Antibody substitutions at a helical site on carbonic anhydrase

An arginine on a helix of the target, carbonic anhydrase, marks the site considered here. Nonpolar side chains and lysines share its helix, and a proline-containing loop follows. The binder is an antibody Fv with chains VH and VL. All structures and binding effects described here are computed predictions, not measurements.

Target sequence: MENKFATCLNCMDGRTQLPVINWIKDSYPVEYVDMITEPGIVGLLSAEKYDTGFLKKLNISTNQHGSRHIFVVGHHDCAGNPVSEELHKKQVLISVAVLKRLLPSLEVIGLWVDEKFEVNKL

Starting design: VH: EVQLVQSGAEVKKPGSSVKVSCKASGYTFKYDYMSWVRQAPGQGLEWMGEILLEPGRTYYAQKFQGRVTITADESTSTAYMELSSLRSEDTAVYYCARLITEDDNRERYWGQGTLVTVSS VL: NFMLTQPHSVSESPGKTVTISCTRSSGNIGVLGVQWYQQRPGSAPTTVIYRYNKRQSGVPDRFSGSIDSSSNSASLTISGLKTEDEADYYCQSYDQILKVWVFGGGTKLTVL

Predicted structure:
Amino acid sequence: MENKFATCLNCMDGRTQLPVINWIKDSYPVEYVDMITEPGIVGLLSAEKYDTGFLKKLNISTNQHGSRHIFVVGHHDCAGNPVSEELHKKQVLISVAVLKRLLPSLEVIGLWVDEKFEVNKL
Amino acid sequence: EVQLVQSGAEVKKPGSSVKVSCKASGYTFKYDYMSWVRQAPGQGLEWMGEILLEPGRTYYAQKFQGRVTITADESTSTAYMELSSLRSEDTAVYYCARLITEDDNRERYWGQGTLVTVSS
Amino acid sequence: NFMLTQPHSVSESPGKTVTISCTRSSGNIGVLGVQWYQQRPGSAPTTVIYRYNKRQSGVPDRFSGSIDSSSNSASLTISGLKTEDEADYYCQSYDQILKVWVFGGGTKLTVL
Repeated sequence: MENKFATCLNCMDGRTQLPVINWIKDSYPVEYVDMITEPGIVGLLSAEKYDTGFLKKLNISTNQHGSRHIFVVGHHDCAGNPVSEELHKKQVLISVAVLKRLLPSLEVIGLWVDEKFEVNKL
Repeated sequence: EVQLVQSGAEVKKPGSSVKVSCKASGYTFKYDYMSWVRQAPGQGLEWMGEILLEPGRTYYAQKFQGRVTITADESTSTAYMELSSLRSEDTAVYYCARLITEDDNRERYWGQGTLVTVSS
Repeated sequence: NFMLTQPHSVSESPGKTVTISCTRSSGNIGVLGVQWYQQRPGSAPTTVIYRYNKRQSGVPDRFSGSIDSSSNSASLTISGLKTEDEADYYCQSYDQILKVWVFGGGTKLTVL
């Protein structure tokens, strides 16, 4: 596998996925974005409450597809993580730290999707 | 510009405790890890544990579980490592270190080391 | 559960190139990464390489790091060897099972 892939850890919320995919492809030299989704994924990641199934998907994207960029995405109005925007953004930053420890060779970037569905780098 | 400045050398009796401080400057003391590593005279580096500064979650090497406590104080940008029930084998230089971070705005630094001597 | 194996010592003449190996006994070294630290006598360690191939700020470009996935190993290469490069070198990687950082045993580099 060539280094053509990015890995995106995103909520299942379908409103956010295309905006994030487009932002990543516009900002980074990648052709494909592996979307790994969980409801309220940032809440799970920041609390280290992910399971072996998640780790297997992450491993496929980073090892077999050769992804070197991992995006962790929080968003406005997340039913799976119903916390304040301030706390949700904090959880994105914590999730970035947790992932950097798990995969220290890879670049990890936190993103926020606002109420206008614009993507912001944290 | 990142600096990790540790407290001074200490001489301790067996059975006592030591608490080493590590004051950070030149970066945001928050969403990151701070590690503690020791080195006995003539020996290699040995990882003891770390703290994820926010929310203060700790991880310890099995060897030190139950004897080591790592804490941090965001308001003073200071991490602490306390090792209890000291033995002569705990004589070492103790380092705080920032072992993993992003490479664009943050650097990987080690403190200057704190010599702890345990003697009877 | 994994070990990082380094040669105990290596030596080479000024101006030449030396390579220090670090072999991981299990797990994929490529995504788990390897960091390299230099420690001169009497001094704290300093970071030389992170993410297996990135130089820390201020490290001369004659220092480089690489990965060989087939042997599950990393290498630190120092070209144009200078006497001030004489130091102990440690590799480091993460153990996802035990959730701890592991150092290699260290390699003493002598510049003759």

Numbering is sequential along each chain, and residues without a VH or VL label belong to the target. Each mutant is made from and compared with the parent sequence, meaning the best design so far.

1. Q: VH Y33 lies against target A97 and R101. Can VH Y33D be regarded as beneficial for engaging the target? A: No, it is predicted to be highly detrimental, and the parent sequence stays. The mutant has no reliable modelled pose. Aspartate probably cannot replace the broad surface that the ring offers the helix.

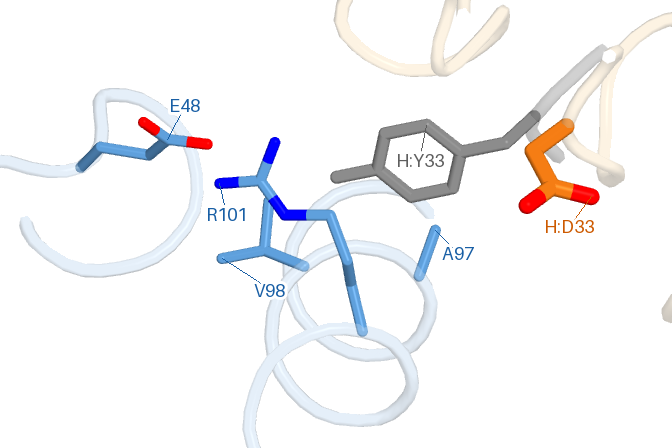
VH Y33D is overlaid on the parent pose, with the old side chain gray, the new one orange and target E48, A97, V98 and R101 blue. Here and below, any dashes link polar atoms that lie close in one sampled model; the discussion ignores those that don't recur across predictions.

2. Q: VH P55 rests on target I94. Would swapping in VH P55F be an upgrade for binding? A: No, the prediction is a large downgrade, so proline stays. The antibody cannot be placed with confidence. Phenylalanine may be too bulky here, or CDR-H2 may need proline to hold its shape.

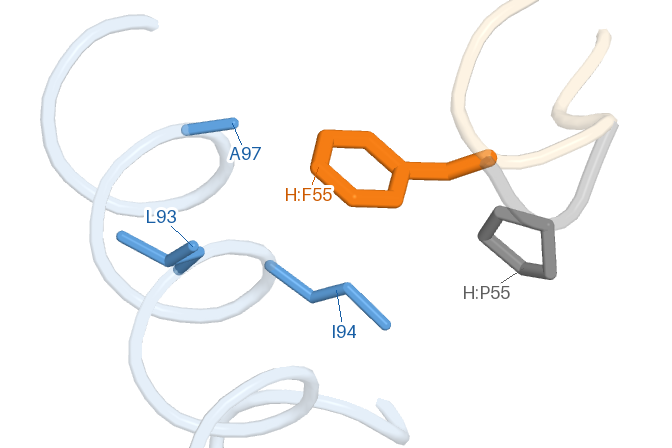
VH P55F is shown with target L93, I94 and A97.

3. Q: VL L32 only grazes target L102, P104 and S105. Does VL L32G reduce the binder's hold? A: No, the predicted hold becomes firmer, and the substitution is carried forward. Glycine just brushes P104, while VH Y33 gains a hydrogen bond to the A97 backbone. Removing a poorly fitting leucine may let the antibody settle against the helix.

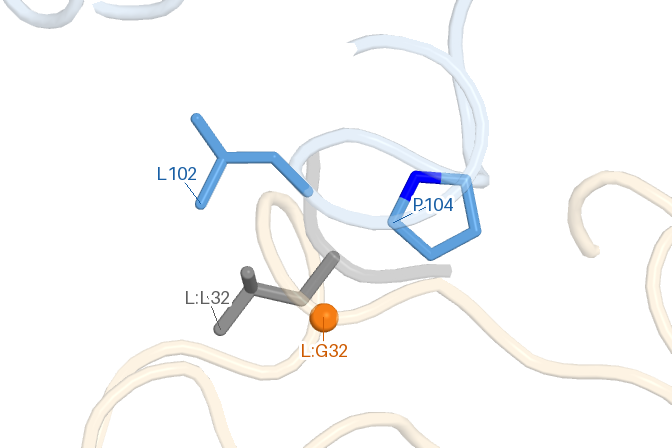
VL L32G is shown beside target L102 and P104.

4. Q: VL Q96 leans on target L102 and hydrogen-bonds to its backbone. With VL Q96I, does the binder become less sticky? A: Yes, it is predicted to be less sticky, and glutamine stays. Isoleucine makes only faint contact with L102. Its side chain cannot form the hydrogen bond, which likely accounts for the loss.

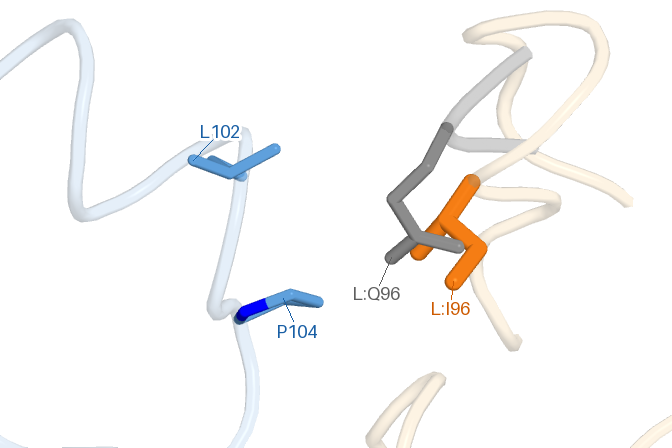
VL Q96I appears with target L102 and P104.

5. Q: VL N28 has no persistent target contact in the parent sequence, the backbone of VL G33 hydrogen-bonds to S105, and VL V100 grazes R101. Should VL N28T, VL G33Y and VL V100D together be considered a gain-of-binding mutant? A: No, predicted binding falls sharply, and none is kept. No dependable pose emerges. Tyrosine might crowd the target loop, but the effects of the three substitutions cannot be separated.

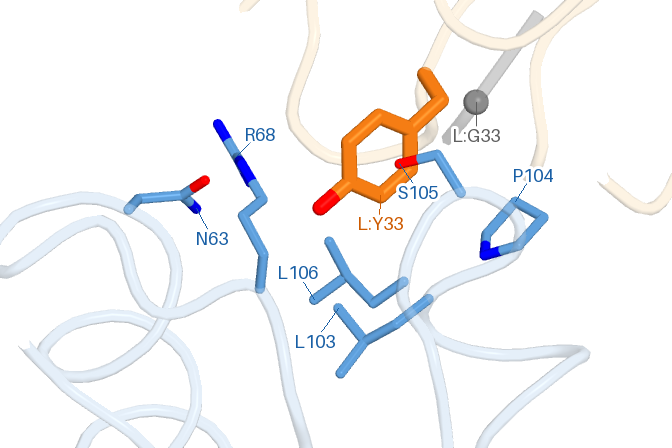
VL G33Y is shown among target N63, R68, L103, P104, S105 and L106.

6. Q: VL G32 lightly touches target P104. Can VL G32I be regarded as beneficial? A: No, it is predicted to be inconsequential, so glycine stays. The isoleucine backbone hydrogen-bonds to S105, VL N28 bonds to N63, and VL V31 meets T62 and N63, while VL R51 loses contact with E107. Since isoleucine does about as well as glycine, leucine's drawback may be its shape more than its size.

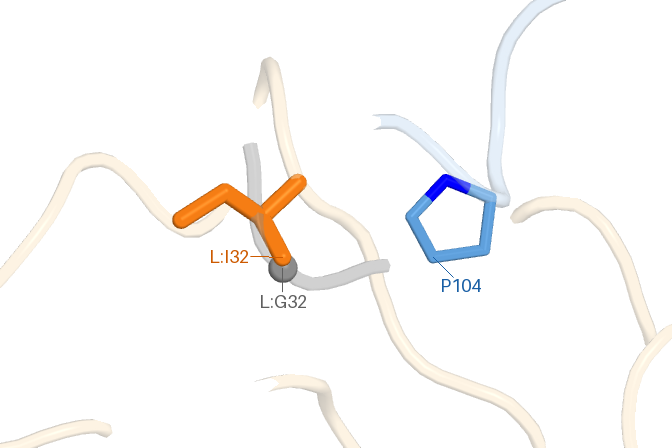
VL G32I is shown next to target P104.

7. Q: VH Y31 covers target K90, L93 and I94. Suppose someone swaps in VH Y31W: is that an upgrade? A: No, it is a predicted downgrade, and tyrosine stays. Tryptophan touches the same residues, so the contacts do not explain the difference. Its larger ring may fit the helix less comfortably.

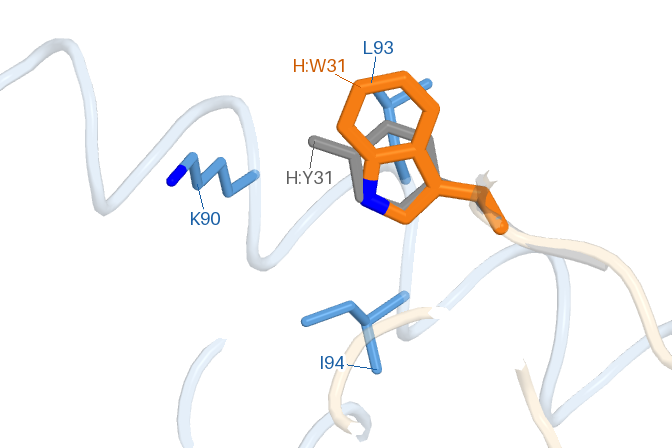
VH Y31W appears with target K90, L93 and I94.

8. Q: VL G33 hydrogen-bonds through its backbone to target S105. Does VL G33V reduce the binder's hold? A: Yes, the modelled hold is reduced, and glycine stays. Valine presses on P104, and the S105 bond disappears. New contacts form elsewhere, but the bonds from VH Y33 to A97 and from VL K99 to R101 are lost. A side chain here seems to shift how the antibody sits.

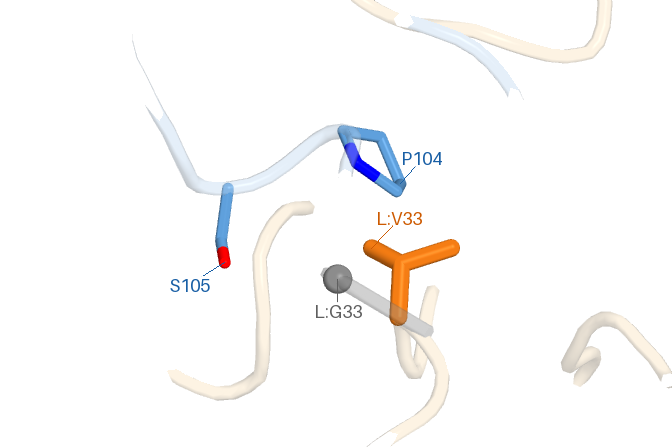
VL G33V is shown with target P104 and S105.

9. Q: VH E50 lies against target R101 in a salt bridge, VH Y59 touches R101 and hydrogen-bonds to E48, and VL R51 rests on S105 and E107. With VH E50D, VH Y59H and VL R51S, does the binder become less sticky? A: Yes, it is computed to be less sticky, and the parent sequence stays. The salt bridge and the E48 bond survive, but the three positions lose packing against R101, E48 and E107, respectively. VH Y33 also loses its bond to A97. Shorter side chains may fill the interface less well, though none can be blamed individually.

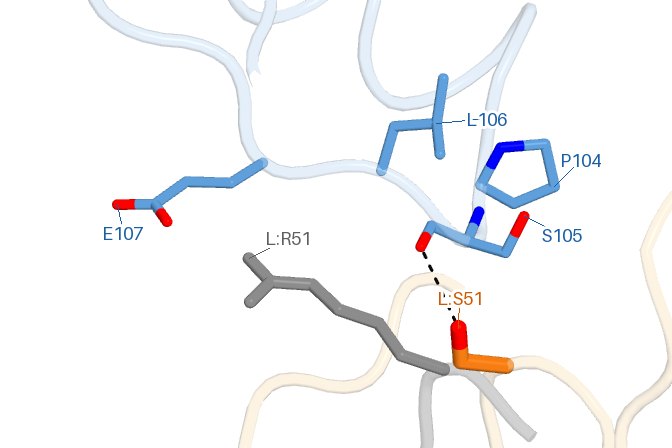
VL R51S appears with target P104, S105, L106 and E107.

10. Q: VL Y94 lies against target R101 and hydrogen-bonds to it. Should VL Y94F be considered a gain-of-binding mutant? A: Yes, it gains predicted binding and becomes the parent sequence. Phenylalanine gives up the hydrogen bond but nestles against R101, L102 and P104. This partly nonpolar patch apparently rewards close ring packing more than a hydroxyl.

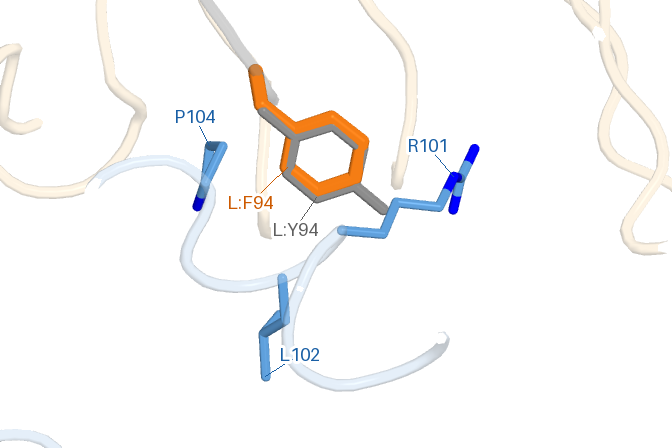
VL Y94F is shown with target R101, L102 and P104.

11. Q: VH F29, VH T101 and VH R106 make no lasting target contact. Can VH F29Y, VH T101L and VH R106D together be regarded as beneficial? A: Yes, they are predicted to be beneficial, and all are carried forward. VH Y29 grazes L93, VH L101 covers A97 and K100, and VH D106 forms a salt bridge with K100. VH I100 and VH E102 lose their packing against K100, and VH D104 pairs with K121. Giving K100 a nonpolar neighbor and an acidic partner plausibly helps, although like charges also draw close (VL R51 with K100, VH D104 with E107). No single substitution can take the credit.

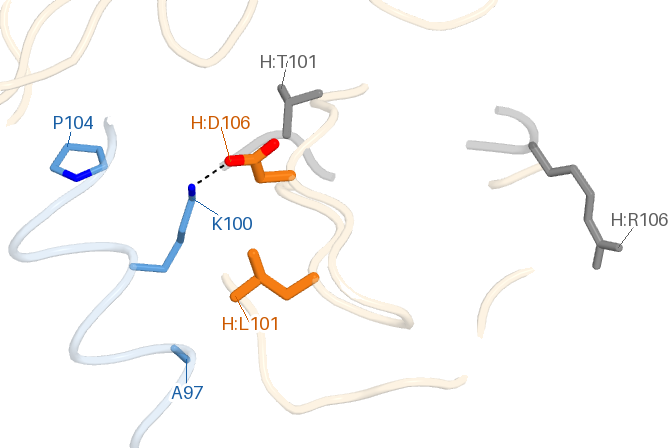
VH T101L and VH R106D are shown with target A97, K100 and P104, with the earlier binder overlaid on the new pose.

12. Q: VL V31 now skims target N63, L103, P104 and S105. Would swapping in VL V31S be an upgrade? A: No, the prediction is more of a wash, and valine stays. Serine brushes P104 and S105. With such light contacts, neither side chain probably contributes much.

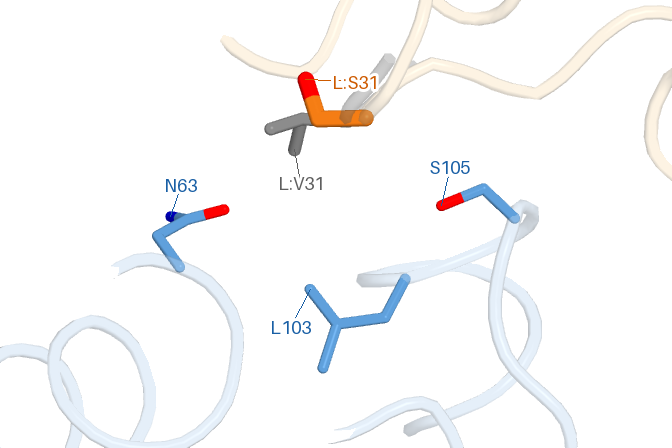
VL V31S appears with target N63, L103 and S105.

13. Q: VH Y33 rests on target A97 and R101 and hydrogen-bonds to the A97 backbone. Does VH Y33K reduce the binder's hold? A: Yes, the predicted hold is greatly reduced, and tyrosine stays. Lysine finds no stable contact, VH L52 comes away from A97, and VH D104 loses its bridge to K121. Both aspartate and lysine fare badly here, which points to the missing tyrosine ring more than to the sign of the charge.

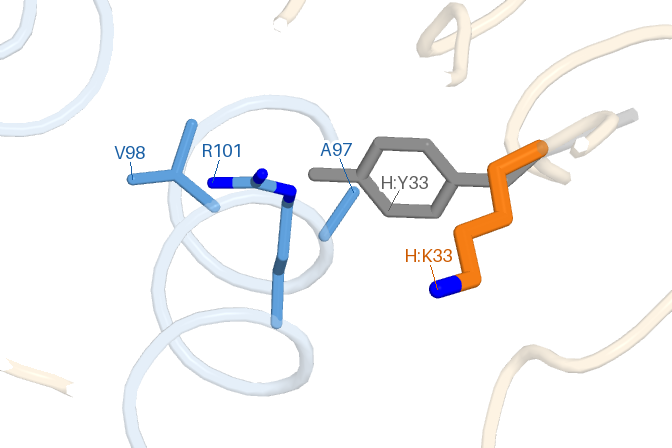
VH Y33K is shown with target A97, V98 and R101.

14. Q: VH D104 forms a salt bridge with target K121 but sits near the negatively charged E107. With VH D104N, does the binder become less sticky? A: No, it is predicted to be about equally sticky, and aspartate stays. Asparagine only skims E107, V108, I109 and K121. Removing the charge likely removes an attraction and a repulsion that roughly cancel.

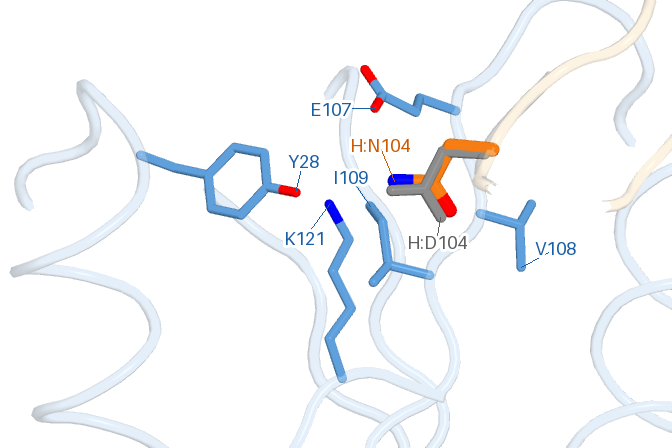
VH D104N appears with target Y28, E107, V108, I109 and K121.

The best design overall carries VH F29Y, VH T101L, VH R106D, VL L32G and VL Y94F. Its predicted binding is far better than that of the starting design, and its interface is modelled with confidence.

Final design: VH: EVQLVQSGAEVKKPGSSVKVSCKASGYTYKYDYMSWVRQAPGQGLEWMGEILLEPGRTYYAQKFQGRVTITADESTSTAYMELSSLRSEDTAVYYCARLILEDDNDERYWGQGTLVTVSS VL: NFMLTQPHSVSESPGKTVTISCTRSSGNIGVGGVQWYQQRPGSAPTTVIYRYNKRQSGVPDRFSGSIDSSSNSASLTISGLKTEDEADYYCQSFDQILKVWVFGGGTKLTVL

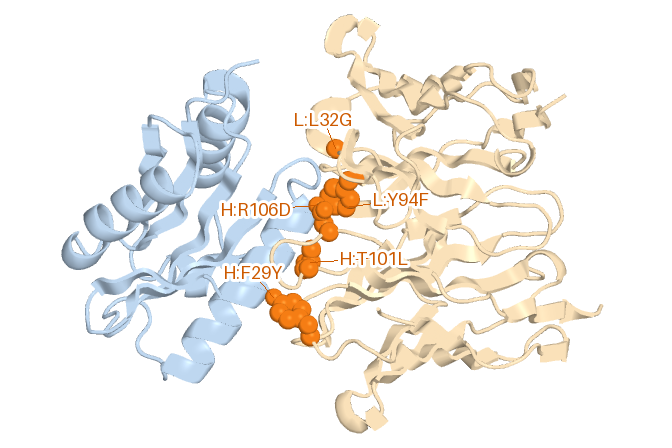
The final complex shows the target in pale blue, the binder in pale orange and the side chains that differ from the start as orange spheres.

The predictions favor a binder that surrounds target R101 with aromatic rings at VH Y33, VH Y59 and VL F94, and meets its charge with VH E50. Near I94, they favor tyrosine at VH 31 and proline at VH 55. At K100, they favor nonpolar VH L101 and acidic VH D106, assessed only as a set with VH Y29. Along the loop from L102 to S105, they favor a hydrogen-bonding glutamine at VL 96, glycine at VL 33, and glycine or isoleucine over leucine at VL 32.

Serine at VL 31 and asparagine at VH 104 are predicted to be tolerated. The predictions argue against a charge in place of VH Y33, added bulk at VH 31, VH 55 or VL 33, and shortening VH E50, VH Y59 and VL R51 together.